The target is the FAD-binding FR-type domain of flavohemoprotein A from Dictyostelium discoideum. The site spans several of its strands, the neighboring loops and a short stretch of helix, and mixes aromatic, aliphatic and charged side chains.

Target sequence: RDTREFIVDRKVEESSNIISFYFKPADGKPIATYIPGQYITIKVPLTLENGEQRTHIRHYSLSDTPSEQYYRISVKKEDALKKSDPNGVVSNHLHANVKVGDKVLLSPPAGDYVVD

Starting minibinder, 94 residues: GRRLSPDVHDEDFREILLEVADEYGFSVSSDGPLDADLELQAPVPYHRDGSVTAHVFVYDRNQDELFRRTFRARSLEEALRIYREVLEEIFREL

This is the structural model for those sequences.
């Protein structure tokens, strides 16, 4: 609900099946800081094979030292040989269709520890 | 039984999810969240100096959140034990 528009600042291939996405705020204003181990939430509108459109929600861990300029996530591409495996709908969309300069909707960092 | 779509990319966590889901009578959907009653998501656990931070989310077929849990463990072994306990708690509530 508290989504904010970000722009893909860059994509970095970490390996043959992992891409890091760097998101900067589209309005140029400061981003909320985080503690490593928190997550951000991305909302992706997808059209499914049956023609139905749905917003899919995914949570990605923030593992880097906090930056004041961007959020970074690392996204693993699912194996194409497992097309019937549903795990990769959003991650494969990010790999294939989301490019530098595109806009995405992110929720701010969350995931406070409940009990130590 | 109800159909579950797992979005869990860590292999150890995924294996535990499948075991517990089977114990509680959930079948795993191979056709993705569209064909499932529930979706369970777990981002890749965060590791720091041996400790592990993990998050678990459960959504219904309308993408409304049913459960959310965050935990921290002092080792991977402890994290896997806690994860199993959290899943059992979640599935008992469903």
């Amino acid at each position: 609900r508290d989504t904010r528009e970000f722009i893909v600042d860059r994509k970095v291939e970490e390996s043959s099946n992992i891409i890091s996405f760097y998101f900067k705020p589209a309005d140029g204003k400061p981003i909320a800081t985080y503690i490593p181990g928190q997550y951000i939430t991305i909302k992706v509108p997808l059209t499914l094979e049956n023609g139905e459109q749905r917003t899919h929600i995914r949570h990605y861990s923030l593992s880097d030292t906090p930056s004041e300029q961007y959020y970074r996530i690392s996204v693993k591409k699912e194996d194409a040989l497992k097309k019937s495996d549903p795990n990769g709908v959003v991650s494969n969309h990010l790999h294939a269709n989301v490019k530098v300069g595109d806009k995405v909707l992110l929720s701010p960092p969350a995931g406070d520890y409940v009990v130590d | 039984g109800r159909r579950l779509s797992p979005d869990v990319h860590d292999e150890d966590f995924r294996e535990i999810l499948l075991e517990v889901a089977d114990e509680y009578g959930f079948s795993v959907s191979s056709d993705g969240p569209l064909d499932a009653d529930l979706e369970l998501q777990a981002p890749v656990p965060y590791h720091r100096d041996g400790s592990v931070t993990a998050h678990v989310f459960v959504y219904d077929r309308n993408q409304d959140e049913l459960f959310r849990r965050t935990f921290r463990a002092r080792s991977l072994e402890e994290a896997l034990r806690i994860y199993r306990e959290v899943l059992e708690e979640i599935f008992r509530e469903l």

All structures and outcomes here are computed, not measured: each effect comes from comparing predicted interfaces. Each round makes one change to the template, the best binder so far.

Problem: Binder S30 lies in a loop that only grazes target S84 and D85. What does S30->Y do?

Solution: The design ranks lower, and S30 stays. The variant has no reliably predicted pose, so contacts cannot explain the loss. A bulky, rigid ring may be hard to fit beside this target loop.

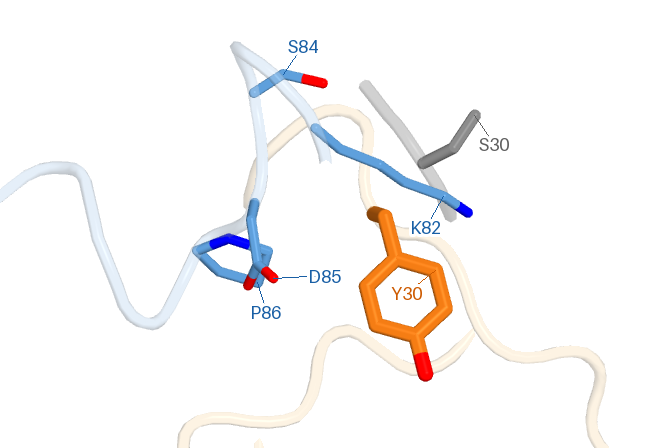
S30->Y, with the old side chain in gray, the new one in orange, and target K82, S84, D85 and P86 in blue. Dashes in these pictures mark polar contacts in a single prediction; only those that persist from model to model count as bonds in the text.

Problem: In the same binder loop, G32 makes glancing contact with target P86. How does G32->N fare?

Solution: The calculation favors it, and N32 enters the template. The asparagine only brushes target P86 and V89. Elsewhere, binder E39 gains a hydrogen bond to target H56, binder Q41 gains one to the backbone of target H59, and binder P43 meets target Y60. The benefit may be indirect, with a less flexible loop seating the binder better.

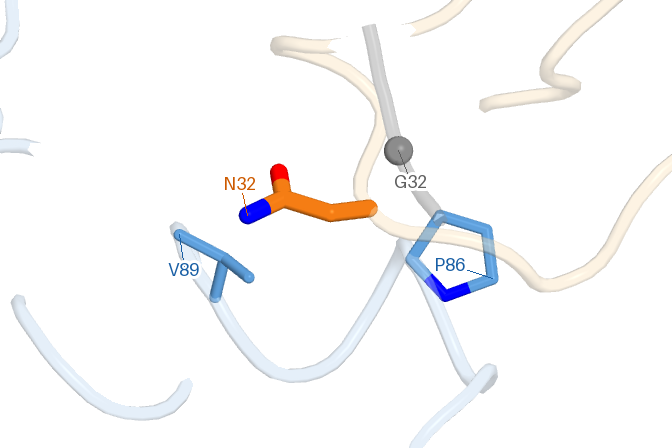
G32->N, with target P86 and V89.

Problem: Binder loop residue Q63 rests against target H56 and hydrogen bonds to the backbone of target I57. What follows from Q63->T?

Solution: Predicted binding is much weaker, and the template keeps Q63. No dependable pose emerges, leaving the cause uncertain. Threonine branches right next to the backbone, which may not suit the shape of this loop.

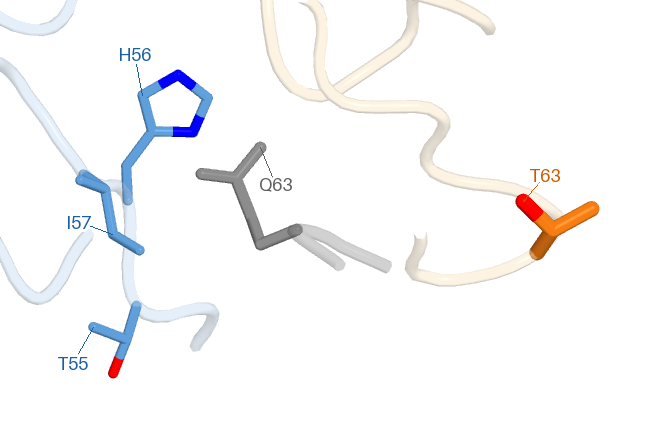
Q63->T laid onto the earlier design's pose, with target T55, H56 and I57.

Problem: Y46, in the binder's third strand, lies against target P36, G37 and S63. What is the effect of Y46->N?

Solution: The ranking is about the same, so Y46 remains. Asparagine still meets target P36 and G37 but loses S63, suggesting that the ring's extra reach adds little.

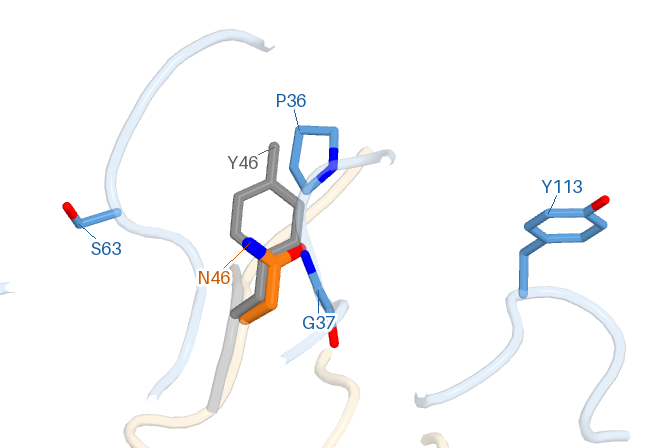
Y46->N, with target P36, G37, S63 and Y113.

Problem: F57, in the binder's fourth strand, sits against the rings of target Y39 and H59. How does F57->N compare?

Solution: It is strongly disfavored by the calculation, and F57 stays. The variant cannot be placed on the target with confidence. A small polar amide probably cannot replace the broad nonpolar face that phenylalanine offers those rings.

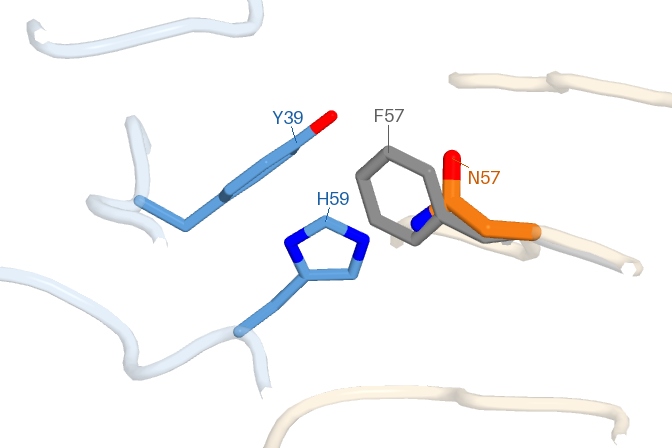
F57->N, with target Y39 and H59.

Problem: P45, in the binder's third strand, has no consistent contact with the target. What happens with P45->F?

Solution: Predicted binding is stronger, and F45 joins the template. The ring lies against target P36 and G37, and the pose shifts, with binder Y46 losing target P36, G37 and S63. Binder E11 and R14 gain salt bridges to target K76 and E78, respectively, and binder S30 hydrogen bonds to the backbone of target P86. Both the added nonpolar surface and the new seating may contribute.

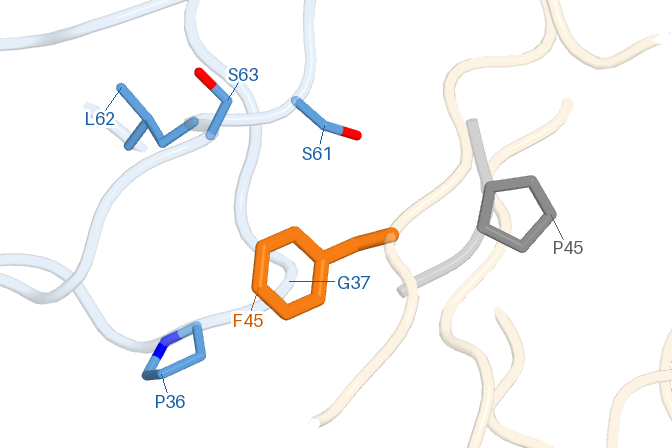
P45->F, with target P36, G37, S61, L62 and S63.

Problem: D7, in the binder's first strand, leans on target R58 and forms a salt bridge with it. Where does D7->A rank?

Solution: It ranks higher and is carried forward. Alanine still touches target R58 without the salt bridge, while binder V28 gains contact with target L81 and binder Q41 packs against target H59. Binder E39 also pairs with target R58, so the aspartate may have been redundant and costly to bury.

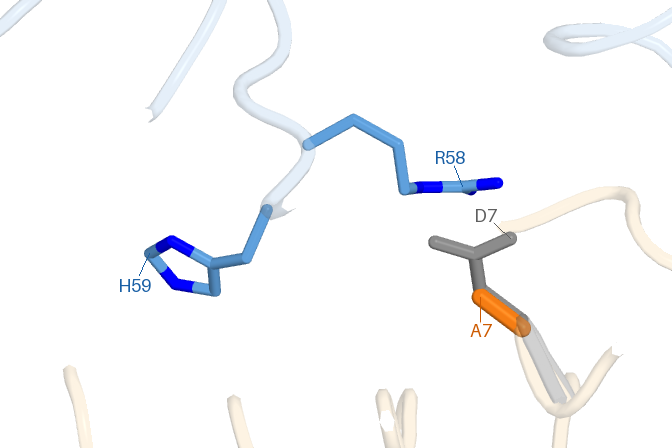
D7->A, with target R58 and H59.

Problem: Binder loop residue H9 contacts target K76 and E78, with a hydrogen bond to the latter. What does H9->Q bring?

Solution: The change is favored by the calculation, and the template takes Q9. Glutamine nestles against target Y60, V75 and K76 and hydrogen bonds to the backbone of target S74 and K76. Its flexible amide, both donor and acceptor, seems to match this strand better than the histidine ring does.

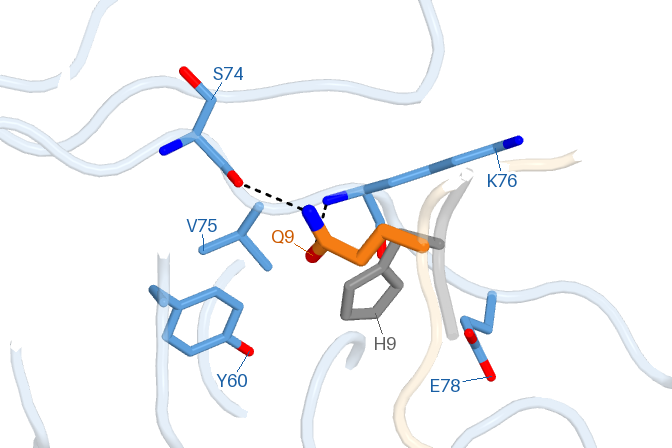
H9->Q, with target Y60, S74, V75, K76 and E78.

Problem: Binder Q63 now rests on target H56 and hydrogen bonds to it and to the backbone of target T55. How does Q63->S fare?

Solution: Predicted binding is essentially unchanged, and Q63 is retained. Serine only skims target R54 and H56, so the glutamine's bonds appear dispensable. Threonine's earlier loss therefore more likely reflects its branching than its short reach, although the template differed in that round.

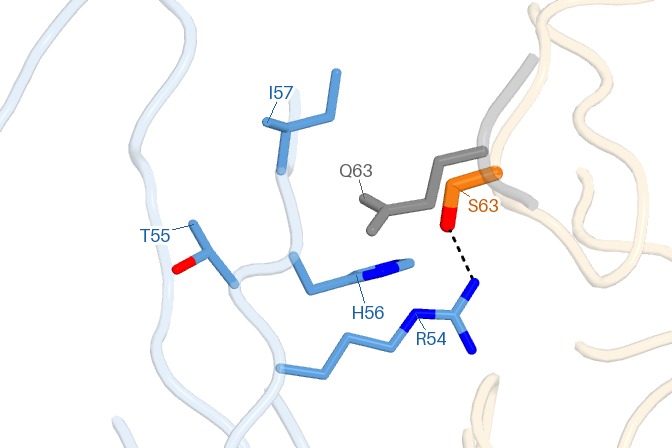
Q63->S, with target R54, T55, H56 and I57.

Problem: Binder S30 now hydrogen bonds from its loop to the backbone of target P86. What comes of S30->I?

Solution: The variant ranks higher and becomes the template. Isoleucine fits against target E78, A80, N87 and G88. Binder D31 gains hydrogen bonds to the backbone of target V90 and S91, while binder V28 loses target L81. A compact hydrophobic group probably fills this loop and positions D31 at the start of the target helix. Tyrosine, tried on the starting design, may have been too large.

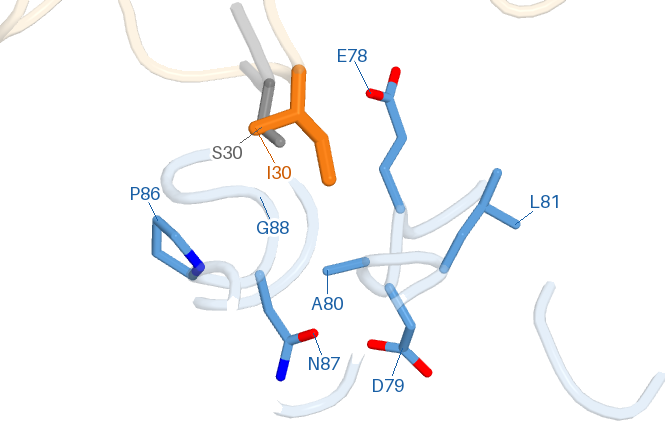
S30->I, with target E78, A80, P86, N87 and G88 among the residues drawn.

Problem: H55, in the binder's fourth strand, touches target Y39 and G111 and hydrogen bonds to the backbone of target G37. What does H55->V do?

Solution: The calculation has no clear preference, so H55 stays. Valine keeps only target Y39, and contacts of binder P43 with target Y60 and binder T70 with target Y113 also disappear. The contacts do not explain why these losses cost so little.

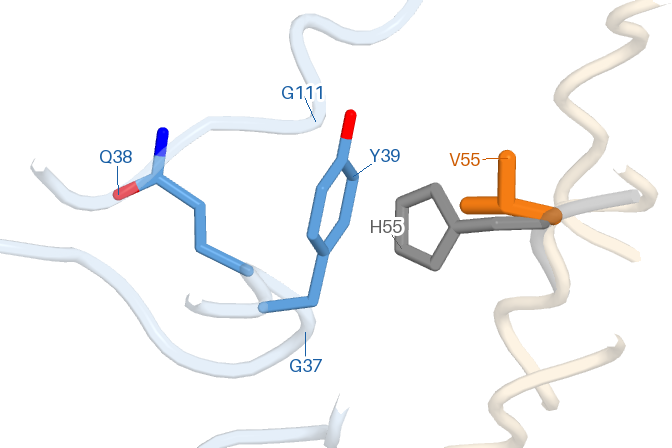
H55->V, with target G37, Q38, Y39 and G111.

Problem: F71, in the binder's fifth strand, lightly brushes target Y113. How does F71->Y compare?

Solution: The two rank about level, and the template keeps F71. Tyrosine is just as marginal against target Y113, and its hydroxyl apparently finds no partner on the target.

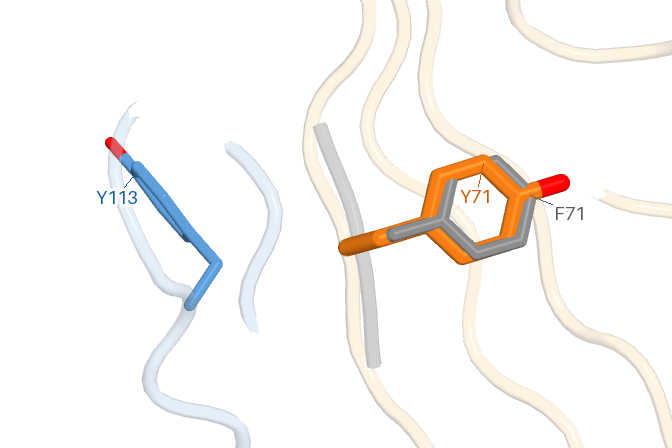
F71->Y, with target Y113.

Problem: Next along that strand, binder R72 lies against target Y113. What is the effect of R72->F?

Solution: Predicted binding stays about the same, and R72 remains. Phenylalanine makes no lasting contact with the target, which suggests that the arginine's contact contributes little.

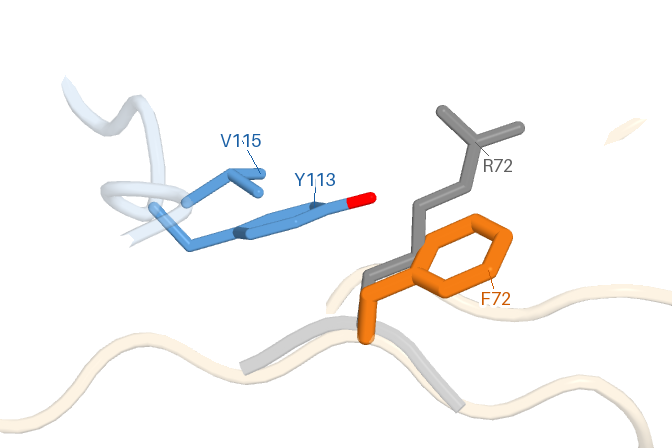
R72->F, with target Y113 and V115.

Problem: Binder loop residue L34 sits among target L46, L48 and R54. Where does L34->I rank?

Solution: It roughly ties with the template and is not adopted. Isoleucine meets target L48 and H56. Binder I30 trades target A80, N87 and G88 for L81, binder D31 meets target G88, and binder R14 comes near the like charge of target K76. Either aliphatic side chain seems adequate for this patch.

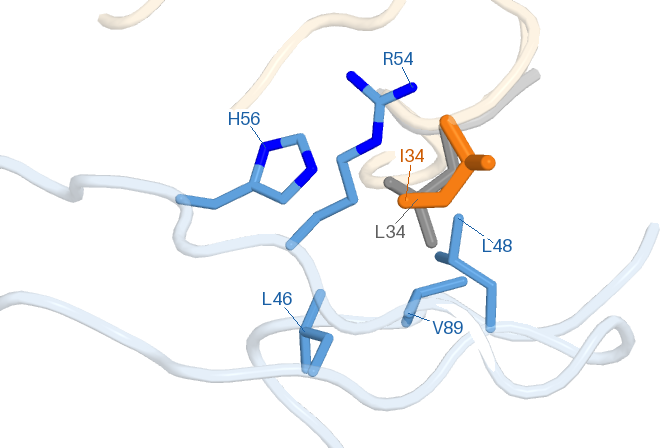
L34->I, with target L46, L48, R54, H56 and V89.

Problem: From the third strand, binder F45 now covers target P36, G37, L62, S63 and D64. What happens with F45->K?

Solution: Predicted binding is weaker, so F45 stays. Lysine touches only target G37 and forms no salt bridge with target D64. Binder I30 and D31 rearrange their contacts as in the previous round, where there was no clear net cost. The likelier cause is loss of the ring, which covers a surface that neither lysine nor proline does.

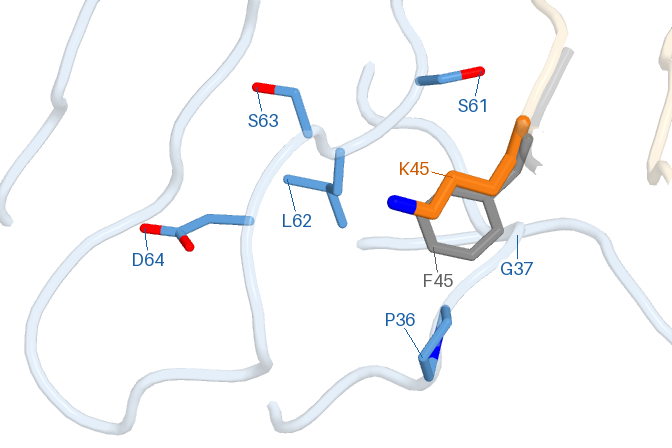
F45->K, with target P36, G37, S61, L62, S63 and D64.

Problem: Binder loop residue R61 hydrogen bonds through its backbone to target R54. What follows from the charge reversal R61->E?

Solution: The ranking hardly moves, and R61 is kept. Glutamate makes the same backbone bond and gains no salt bridge with target R54, so the side chain's charge probably matters little here.

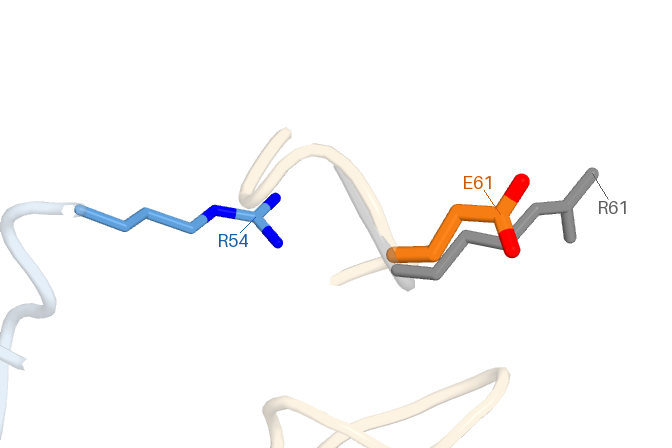
R61->E, with target R54.

The best design carries G32->N, P45->F, D7->A, H9->Q and S30->I. It ranks far higher than the start, and its interface is predicted with confidence.

Final sequence: GRRLSPAVQDEDFREILLEVADEYGFSVSIDNPLDADLELQAPVFYHRDGSVTAHVFVYDRNQDELFRRTFRARSLEEALRIYREVLEEIFREL

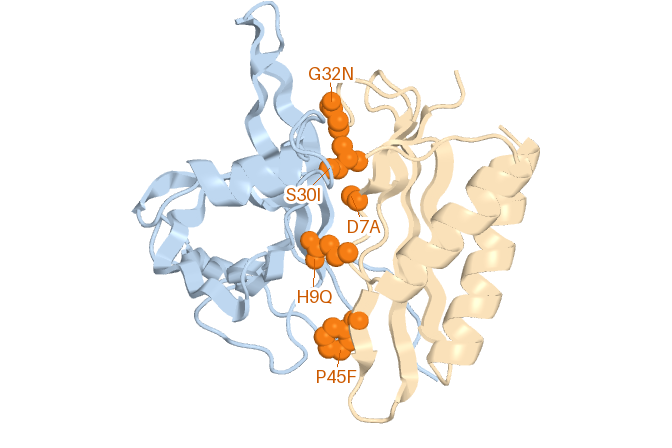
The whole final complex, with the target in pale blue, the binder in pale orange and the side chains that differ from the start as orange spheres.

The predictions favor a binder with aromatic rings at two positions: F57 against target Y39 and H59, and F45 over target P36, G37 and L62 to D64. They also favor a compact hydrophobic residue at binder position 30 for the target loop from E78 to G88, and glutamine at 9 to bond with the backbone of target S74 and K76. Alanine is preferred to aspartate at binder position 7, and asparagine to glycine at 32. In the modelled complex, binder D31 and E39 pair with target R58, and binder E11 and R14 with target K76 and E78, though no round tests these directly.

Binder positions 34, 46, 55, 61, 71 and 72 tolerate the changes tried, as 63 tolerates serine, so a visible contact is not always an important one. The calculation argues against replacing the binder's rings with asparagine at 57 or lysine at 45, and against a bulky tyrosine at 30 or a branched threonine at 63.